# Shaping a nanobody against a bacteriocin immunity protein

The target is a bacteriocin immunity protein: MITLSGKDLIELLDFISPDRESDPEQLETEVSVIKMDKTFASGEGDIRPPGVYAYLTEYPDEGLYGPLGSAE

The starting nanobody, numbered sequentially along its chain: QVQLVESGGGLVQAGDSLRLSCAASGRTFSNYAMAWFRQAPGKEREFVAAISMSGRTAYYADSVRGRFTISKDNAKNTVNLRMNSLKSEDTAIYYCAARQGGYPRRSVKPSSYNYWGQGTQVTVSS

Folding the sequences together gives this model.
Amino acid sequence: MITLSGKDLIELLDFISPDRESDPEQLETEVSVIKMDKTFASGEGDIRPPGVYAYLTEYPDEGLYGPLGSAE
Amino acid sequence: QVQLVESGGGLVQAGDSLRLSCAASGRTFSNYAMAWFRQAPGKEREFVAAISMSGRTAYYADSVRGRFTISKDNAKNTVNLRMNSLKSEDTAIYYCAARQGGYPRRSVKPSSYNYWGQGTQVTVSS
């Protein structure tokens, strides 16, 4: 189970559609959301804390965004 | 917020190699796609290379493909541009840029990038 706040939903929206005002087709982008319960390696030399993460379902090689709530 | 500082610029001869580094400070470097842009005197800032948040996918302008290599080290919070076979046309101020970034296609427009370094000068003499 993944529980998200309204701020988390805004963060996800900004992740998939940063240019949505000028390019609304970005809103059609699928995002996959996963919960990581432990510290993990997410790429070469990159160690990430537990939390909720997202990636573009069709473009996983773009990378893993998160943890949610860390923007700012 | 991320702060970006470029280094490694200088004066070199045509045919030489040079390595630019961009050091990032701030939160969560892994969440940023990174790019290099350059600006020659009297010209608009132009795209050079970009790299995905993960560091696994790189994109290049046609004018530098095969000569330049972008890389990203999320553990060290750095992005690098190795420039081989430099030409006088490569003379410019080189800027490191970052976007938070989930857009699935590379962006060649400066307006797509939220954070910028101050630039480092590269001068290639004949």

Every structure and outcome here is a computed prediction, untested in the laboratory.

## Step 1

Problem: Binder Pro104, in CDR3, rests against target Tyr59, while binder Ser107 and Asn114 have no steady partner. What does p.Pro104Ile/p.Ser107Asn/p.Asn114Lys do?

Solution: The modelled interaction gets stronger, and this becomes the current lead. Ile104 packs against target Glu62 and hydrogen-bonds to it through the backbone, Asn107 grazes target Asp19, and Lys114 stays free. Binder Arg56 loses a salt bridge and binder Tyr59 a hydrogen bond. Ile104 may compensate, but its share cannot be isolated.

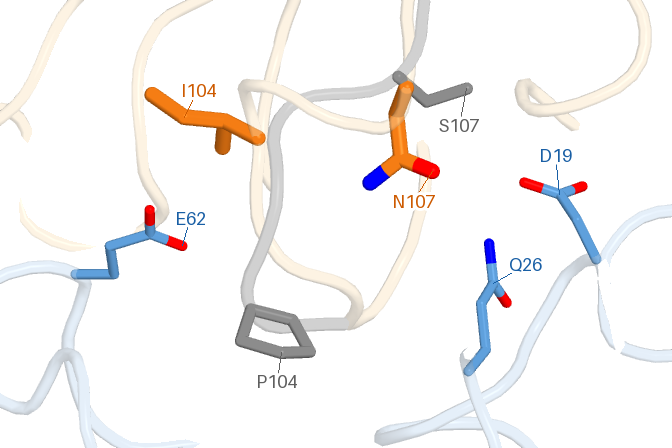
Substitutions p.Pro104Ile/p.Ser107Asn (old side chains gray, new orange) near target Asp19, Gln26 and Glu62 (blue), with the old binder laid onto the new pose. Each close-up shows one of several predicted models, with close polar atoms joined by dashes; the text goes by what most predictions agree on, which may be fewer bonds.

## Step 2

Problem: Binder Ser54 hydrogen-bonds to the backbone of target Asp61 and Glu62, binder Arg99 meets target Pro18 and Asp19, and binder Tyr103 lies against target Tyr59. How does p.Ser54Arg/p.Arg99Trp/p.Tyr103Phe fare?

Solution: The predicted effect is strongly negative, with no reliable pose. Crowding at position 54 or losing the Arg99 salt bridge could contribute.

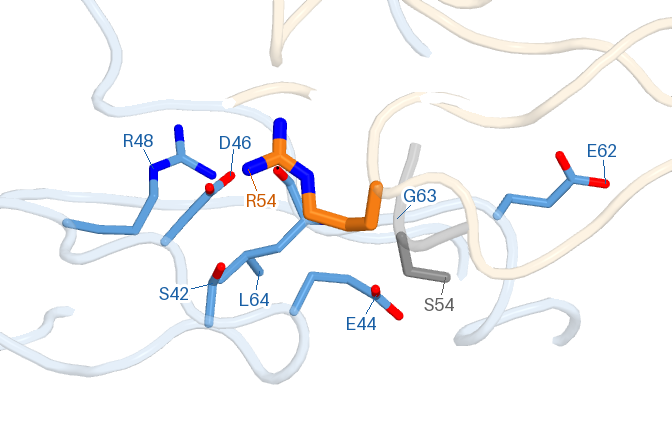
Substitution p.Ser54Arg near target Glu44, Arg48 and Glu62.

## Step 3

Problem: Binder Gly102 shares a backbone hydrogen bond with target Phe15. What follows from p.Gly102Gln?

Solution: Predicted binding is about the same, so the current lead stays. Gln102 contacts target Pro18 and hydrogen-bonds to target Ile16 and Thr29. These gains may just offset losing the Phe15 bond and the packing of binder Ile104 against target Glu62.

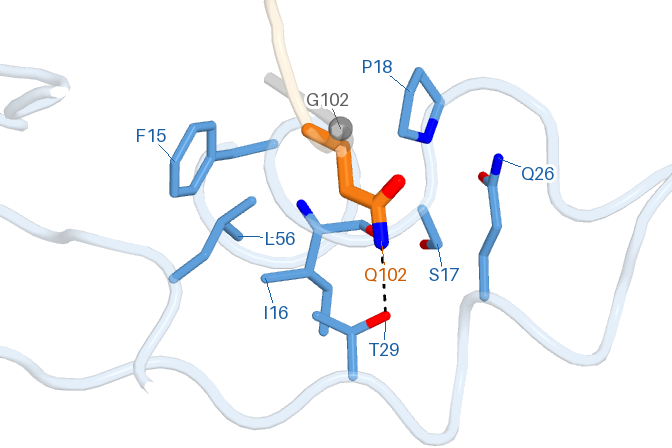
Substitution p.Gly102Gln among target Phe15, Ile16, Pro18 and Thr29.

## Step 4

Problem: Binder Asn107 only brushes target Asp19. What does a positive charge, p.Asn107Arg, bring?

Solution: The modelled interaction hardly changes, and Asn107 stays. Arg107 forms salt bridges with target Asp19 and Asp23, but surface charge pairs may repay little more than the cost of displacing water.

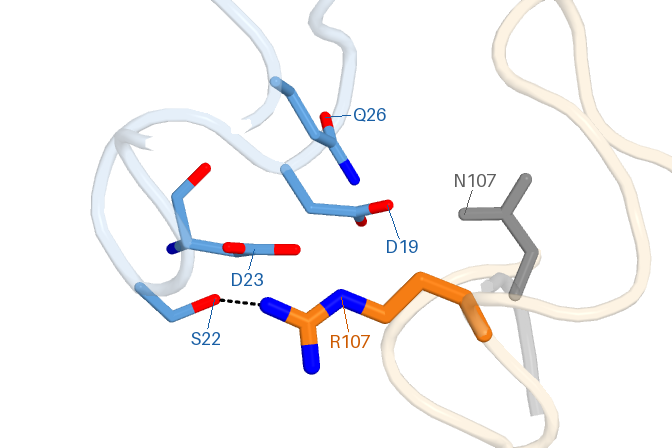
Substitution p.Asn107Arg beside target Asp19 and Asp23.

## Step 5

Problem: Binder Ser52 touches target Glu62, binder Gln100 hydrogen-bonds to target Tyr65, and binder Gly101 skims target Phe15 and Pro18. What about p.Ser52Leu/p.Gln100Tyr/p.Gly101Met?

Solution: The combination is predicted to weaken binding greatly, and no trustworthy pose emerges. All three residues grow, so crowding is plausible, though none can be singled out.

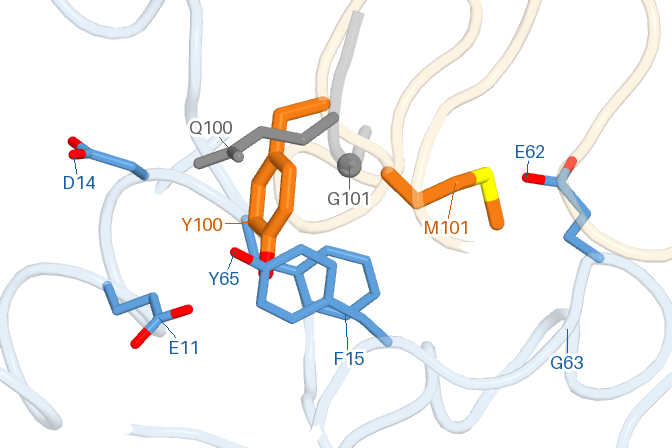
Substitutions p.Gln100Tyr/p.Gly101Met, laid onto the earlier pose, near target Phe15 and Tyr65.

## Step 6

Problem: Binder Gln100 both packs against and hydrogen-bonds to target Tyr65. How does p.Gln100Trp compare?

Solution: The modelled interaction gets weaker. Trp100 keeps the packing without the hydrogen bond, suggesting that a large ring is a poor exchange for a flexible polar group here.

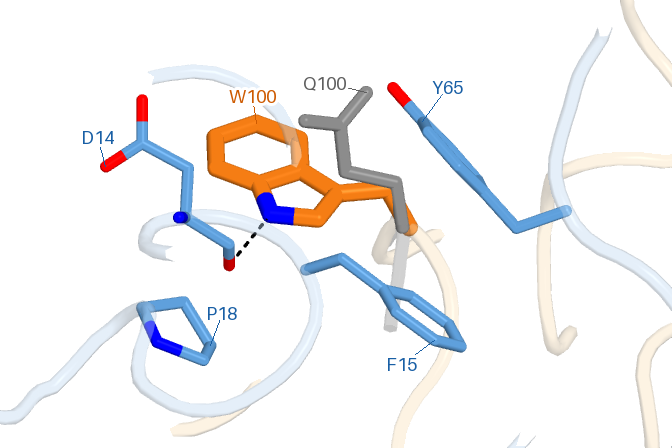
Substitution p.Gln100Trp beside target Phe15 and Tyr65.

## Step 7

Problem: Binder Arg56 and Gly102 hydrogen-bond to the target backbone at Asp61 and Phe15 respectively, and binder Ser111 grazes target Asp19. What does p.Arg56Val/p.Gly102Val/p.Ser111Asn do?

Solution: The predicted effect is negative. Val56 rests on target Asp61, Val102 rests on target Pro18, and Asn111 has no lasting contact. The new packing may not repay the lost hydrogen bonds.

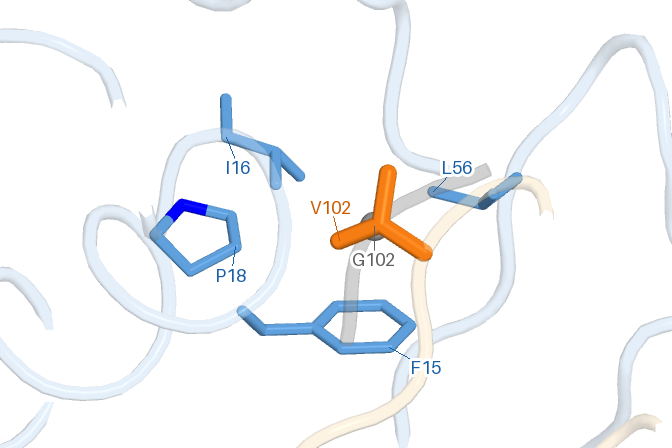
Substitution p.Gly102Val near target Phe15 and Pro18.

## Step 8

Problem: Binder Asn31 engages target Arg48, Tyr65 and Gly66, binder Arg99 meets target Pro18 and Asp19, and binder Ile104 holds target Glu62. What happens with p.Asn31Tyr/p.Arg99Asn/p.Ile104Asn?

Solution: The modelled interaction gets much weaker, and the binder cannot be placed with confidence. Disturbing CDR1 hydrogen bonds together with a CDR3 salt bridge and packing probably removes too much support.

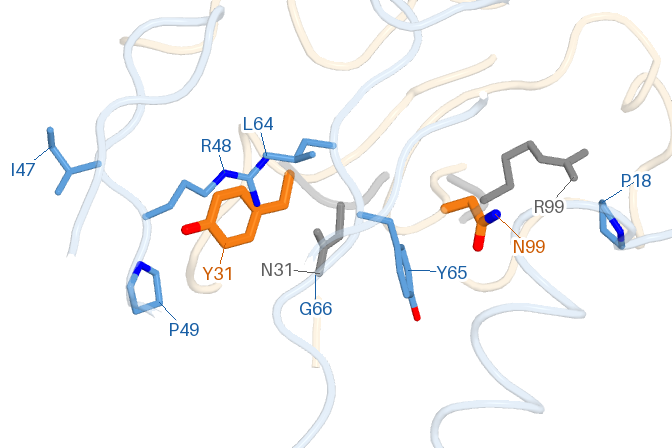
Substitutions p.Asn31Tyr/p.Arg99Asn near target Pro18, Arg48 and Tyr65.

## Step 9

Problem: Binder Arg56 hydrogen-bonds to the backbone of target Asp61. What if p.Arg56Gly removes its side chain?

Solution: This is predicted to weaken binding. Gly56 makes no steady contact, and binder Ile104 stops packing against target Glu62, although binder Tyr103 reaches target Leu56. Glycine may loosen CDR2.

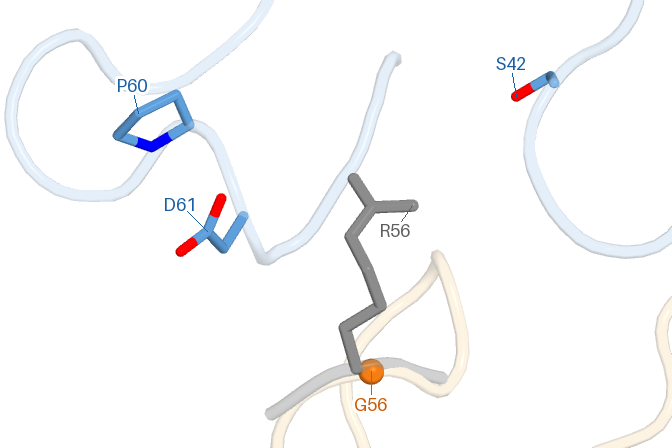
Substitution p.Arg56Gly near target Pro60 and Asp61.

## Step 10

Problem: With binder Arg56 still bonded to target Asp61 in the current lead, what does p.Arg56Leu do?

Solution: The predicted effect is roughly neutral, and Arg56 is retained. Leu56 scarcely reaches Asp61. Given the glycine result, a substantial side chain seems to matter more than the hydrogen bond or charge.

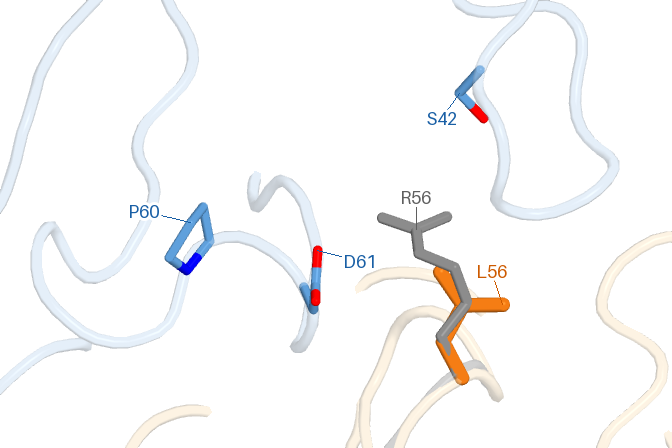
Substitution p.Arg56Leu near target Pro60 and Asp61.

## Step 11

Problem: Binder Ser52 sits against target Glu62. How does p.Ser52Asp fare?

Solution: The modelled interaction weakens. Asp52 still touches Glu62, but binder Ile104 loses its packing there. Repulsion between neighbouring carboxylates is a likely contributor, perhaps along with the added size.

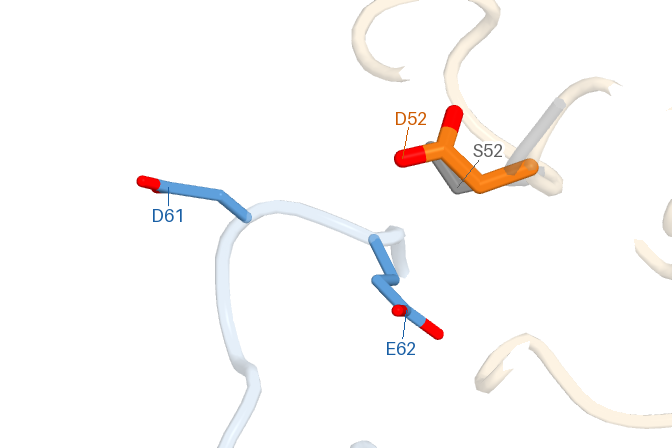
Substitution p.Ser52Asp beside target Asp61 and Glu62.

## Step 12

Problem: Binder Ser54 bonds to the target backbone at Asp61 and Glu62, binder Gly101 skims target Phe15 and Pro18, and binder Arg106 pairs with target Asp23. What comes of p.Ser54Tyr/p.Gly101Leu/p.Arg106Tyr?

Solution: Predicted binding weakens sharply, leaving no dependable pose. As in steps 2 and 5, enlarging position 54 or 101 is suspect, but removing the Arg106 charge could also matter.

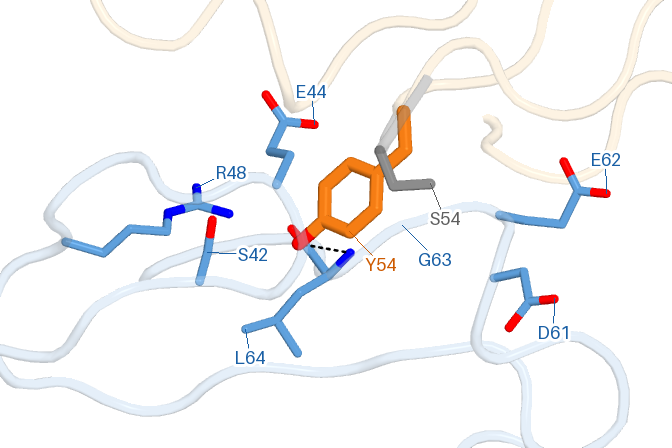
Substitution p.Ser54Tyr near target Glu44, Asp61 and Glu62.

## Step 13

Problem: Binder Ser112, in CDR3, lightly touches target Asp19. What is the effect of p.Ser112Gly?

Solution: It is predicted to strengthen binding and joins the current lead. Gly112 itself only grazes target Pro18 and Asp19. However, binder Arg106 and Asn107 gain hydrogen bonds to target Gln26, and binder Ser111 gains one to target Asp19, while binder Arg99 gives up its packing and salt bridge. Glycine probably lets the loop settle differently.

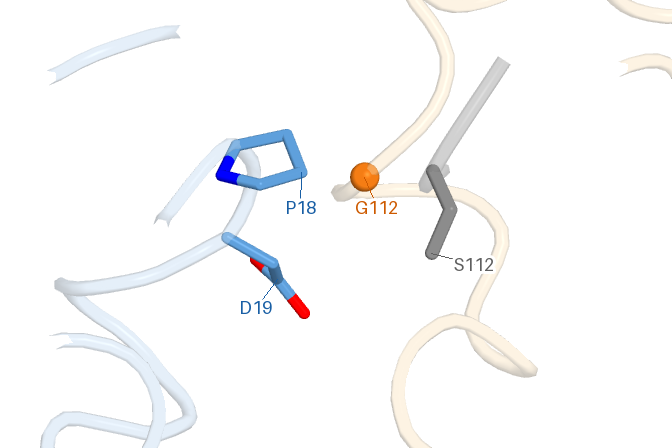
Substitution p.Ser112Gly beside target Pro18 and Asp19.

## Step 14

Problem: Binder Ser111 now hydrogen-bonds to target Asp19 and Ser22. What does p.Ser111Phe do?

Solution: The predicted effect is large and negative. Phe111 merely brushes both residues, and the bonds to target Gln26 disappear. The ring cannot replace the hydroxyl and probably displaces the loop.

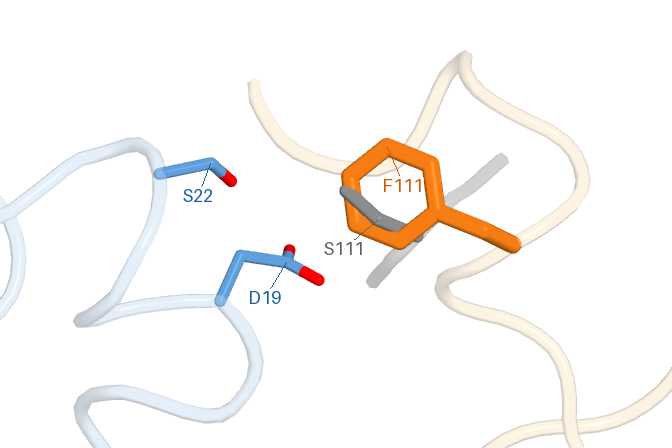
Substitution p.Ser111Phe beside target Asp19 and Ser22.

## Step 15

Problem: Binder Asn107 now hydrogen-bonds to target Gln26. How does p.Asn107Arg fare in this setting?

Solution: The modelled interaction gets far weaker. Arg107 finds no steady partner, and binder Arg106 loses its links to target Glu25 and Gln26. The same substitution is neutral in step 4, so the resettled loop apparently depends on asparagine in a way the earlier one does not.

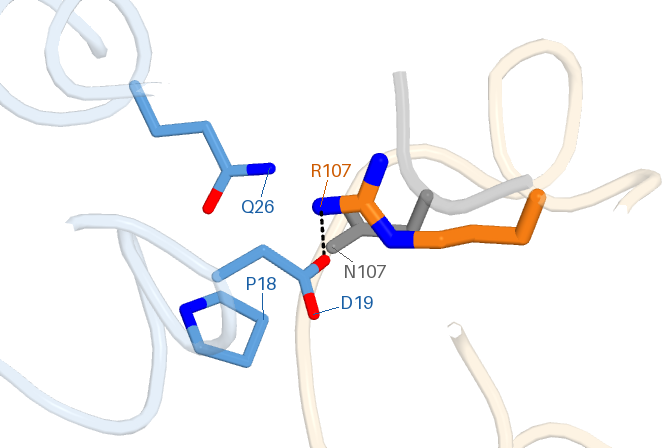
Substitution p.Asn107Arg near target Asp19 and Gln26.

## Step 16

Problem: Binder Ser52 touches target Glu62, binder Arg99 grazes target Pro18, and binder Tyr103 lies against target Tyr59 and Glu62. What about p.Ser52Asn/p.Arg99Ile/p.Tyr103Leu?

Solution: Together they are predicted to weaken binding. Asn52 adds a hydrogen bond to the backbone of target Asp61, Ile99 packs against Pro18, and Leu103 keeps the tyrosine's partners. Binder Ile104 loses its packing against Glu62, but the contacts do not clearly explain the result.

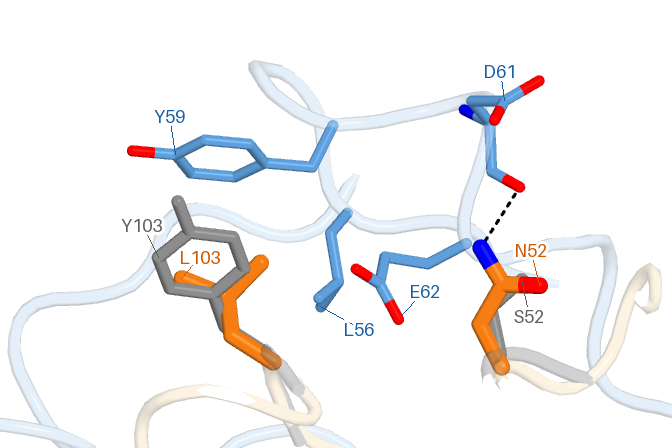
Substitutions p.Ser52Asn/p.Tyr103Leu near target Tyr59, Asp61 and Glu62.

## Step 17

Problem: Binder Gly112 lies just within reach of target Pro18 and Asp19. What follows from p.Gly112Lys?

Solution: Predicted binding becomes much weaker. Lys112 forms a salt bridge with Asp19, yet binder Arg106 lets go of target Glu25 and Gln26. The long side chain seems to undo the fit that glycine allows.

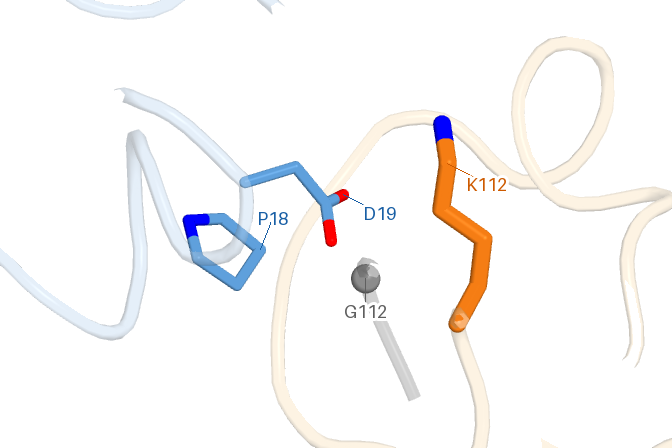
Substitution p.Gly112Lys beside target Pro18 and Asp19.

## Step 18

Problem: Binder Gly102 retains its backbone bond with target Phe15. What does p.Gly102Leu do?

Solution: The predicted effect is strongly negative. Leu102 only skims target Leu56 and Glu62, and the bonds to target Phe15 and Gln26 are lost. Since an earlier lead tolerates glutamine, size alone is an unlikely cause; leucine may shift the loop without offering replacement hydrogen bonds.

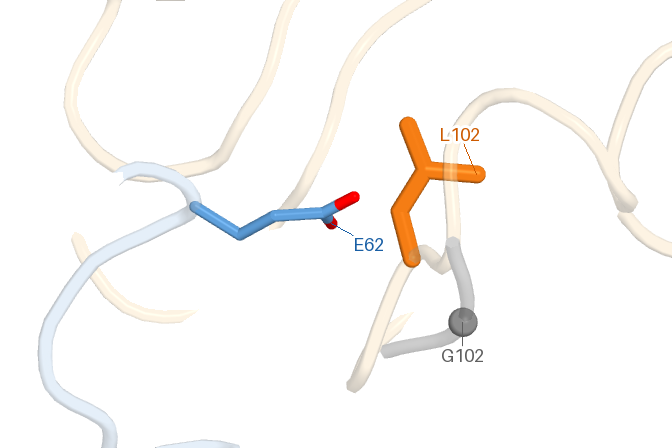
Substitution p.Gly102Leu near target Glu62, with the old binder laid onto the new pose.

## What this target wants

The best design is that of step 13, carrying p.Pro104Ile/p.Ser107Asn/p.Ser112Gly/p.Asn114Lys: QVQLVESGGGLVQAGDSLRLSCAASGRTFSNYAMAWFRQAPGKEREFVAAISMSGRTAYYADSVRGRFTISKDNAKNTVNLRMNSLKSEDTAIYYCAARQGGYIRRNVKPSGYKYWGQGTQVTVSS

Its modelled interaction is far stronger than the starting nanobody's, and its interface is predicted with moderate confidence.

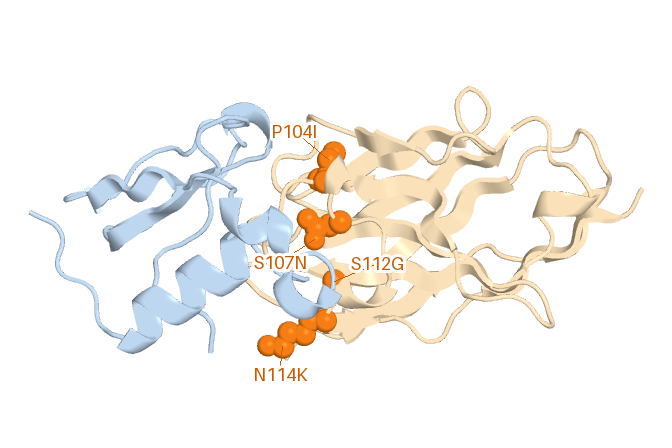
The final complex, with the target pale blue, the binder pale orange and side chains that differ from the start as orange spheres.

The predictions favor a binder that meets this acidic surface with well-placed hydrogen bonds and compact packing. In CDR1, polar Ser30 and Asn31 engage target Asp46, Arg48 and Gly66. Around target Glu62, the favored binder has small residues at Ser52 and Ser54, larger packing groups at Met53, Tyr103 and Ile104, and a substantial side chain, arginine or leucine, at position 56.

Elsewhere in CDR3, the predictions favor binder Gln100 against target Tyr65 and binder Gly102 against the backbone of target Phe15. Binder Gly112 appears to let Arg106, Asn107 and Ser111 make their polar contacts along the target stretch from Asp19 to Gln26.

They disfavor an acid at binder position 52, glycine at 56, tryptophan at 100, leucine at 102, bulk at 111 or 112 and, once Gly112 is present, arginine at 107. Bulk at 54 and 101 is also suspect, though seen only in combinations. A new salt bridge is not enough to improve predicted binding, especially when it costs the loop its existing hydrogen bonds.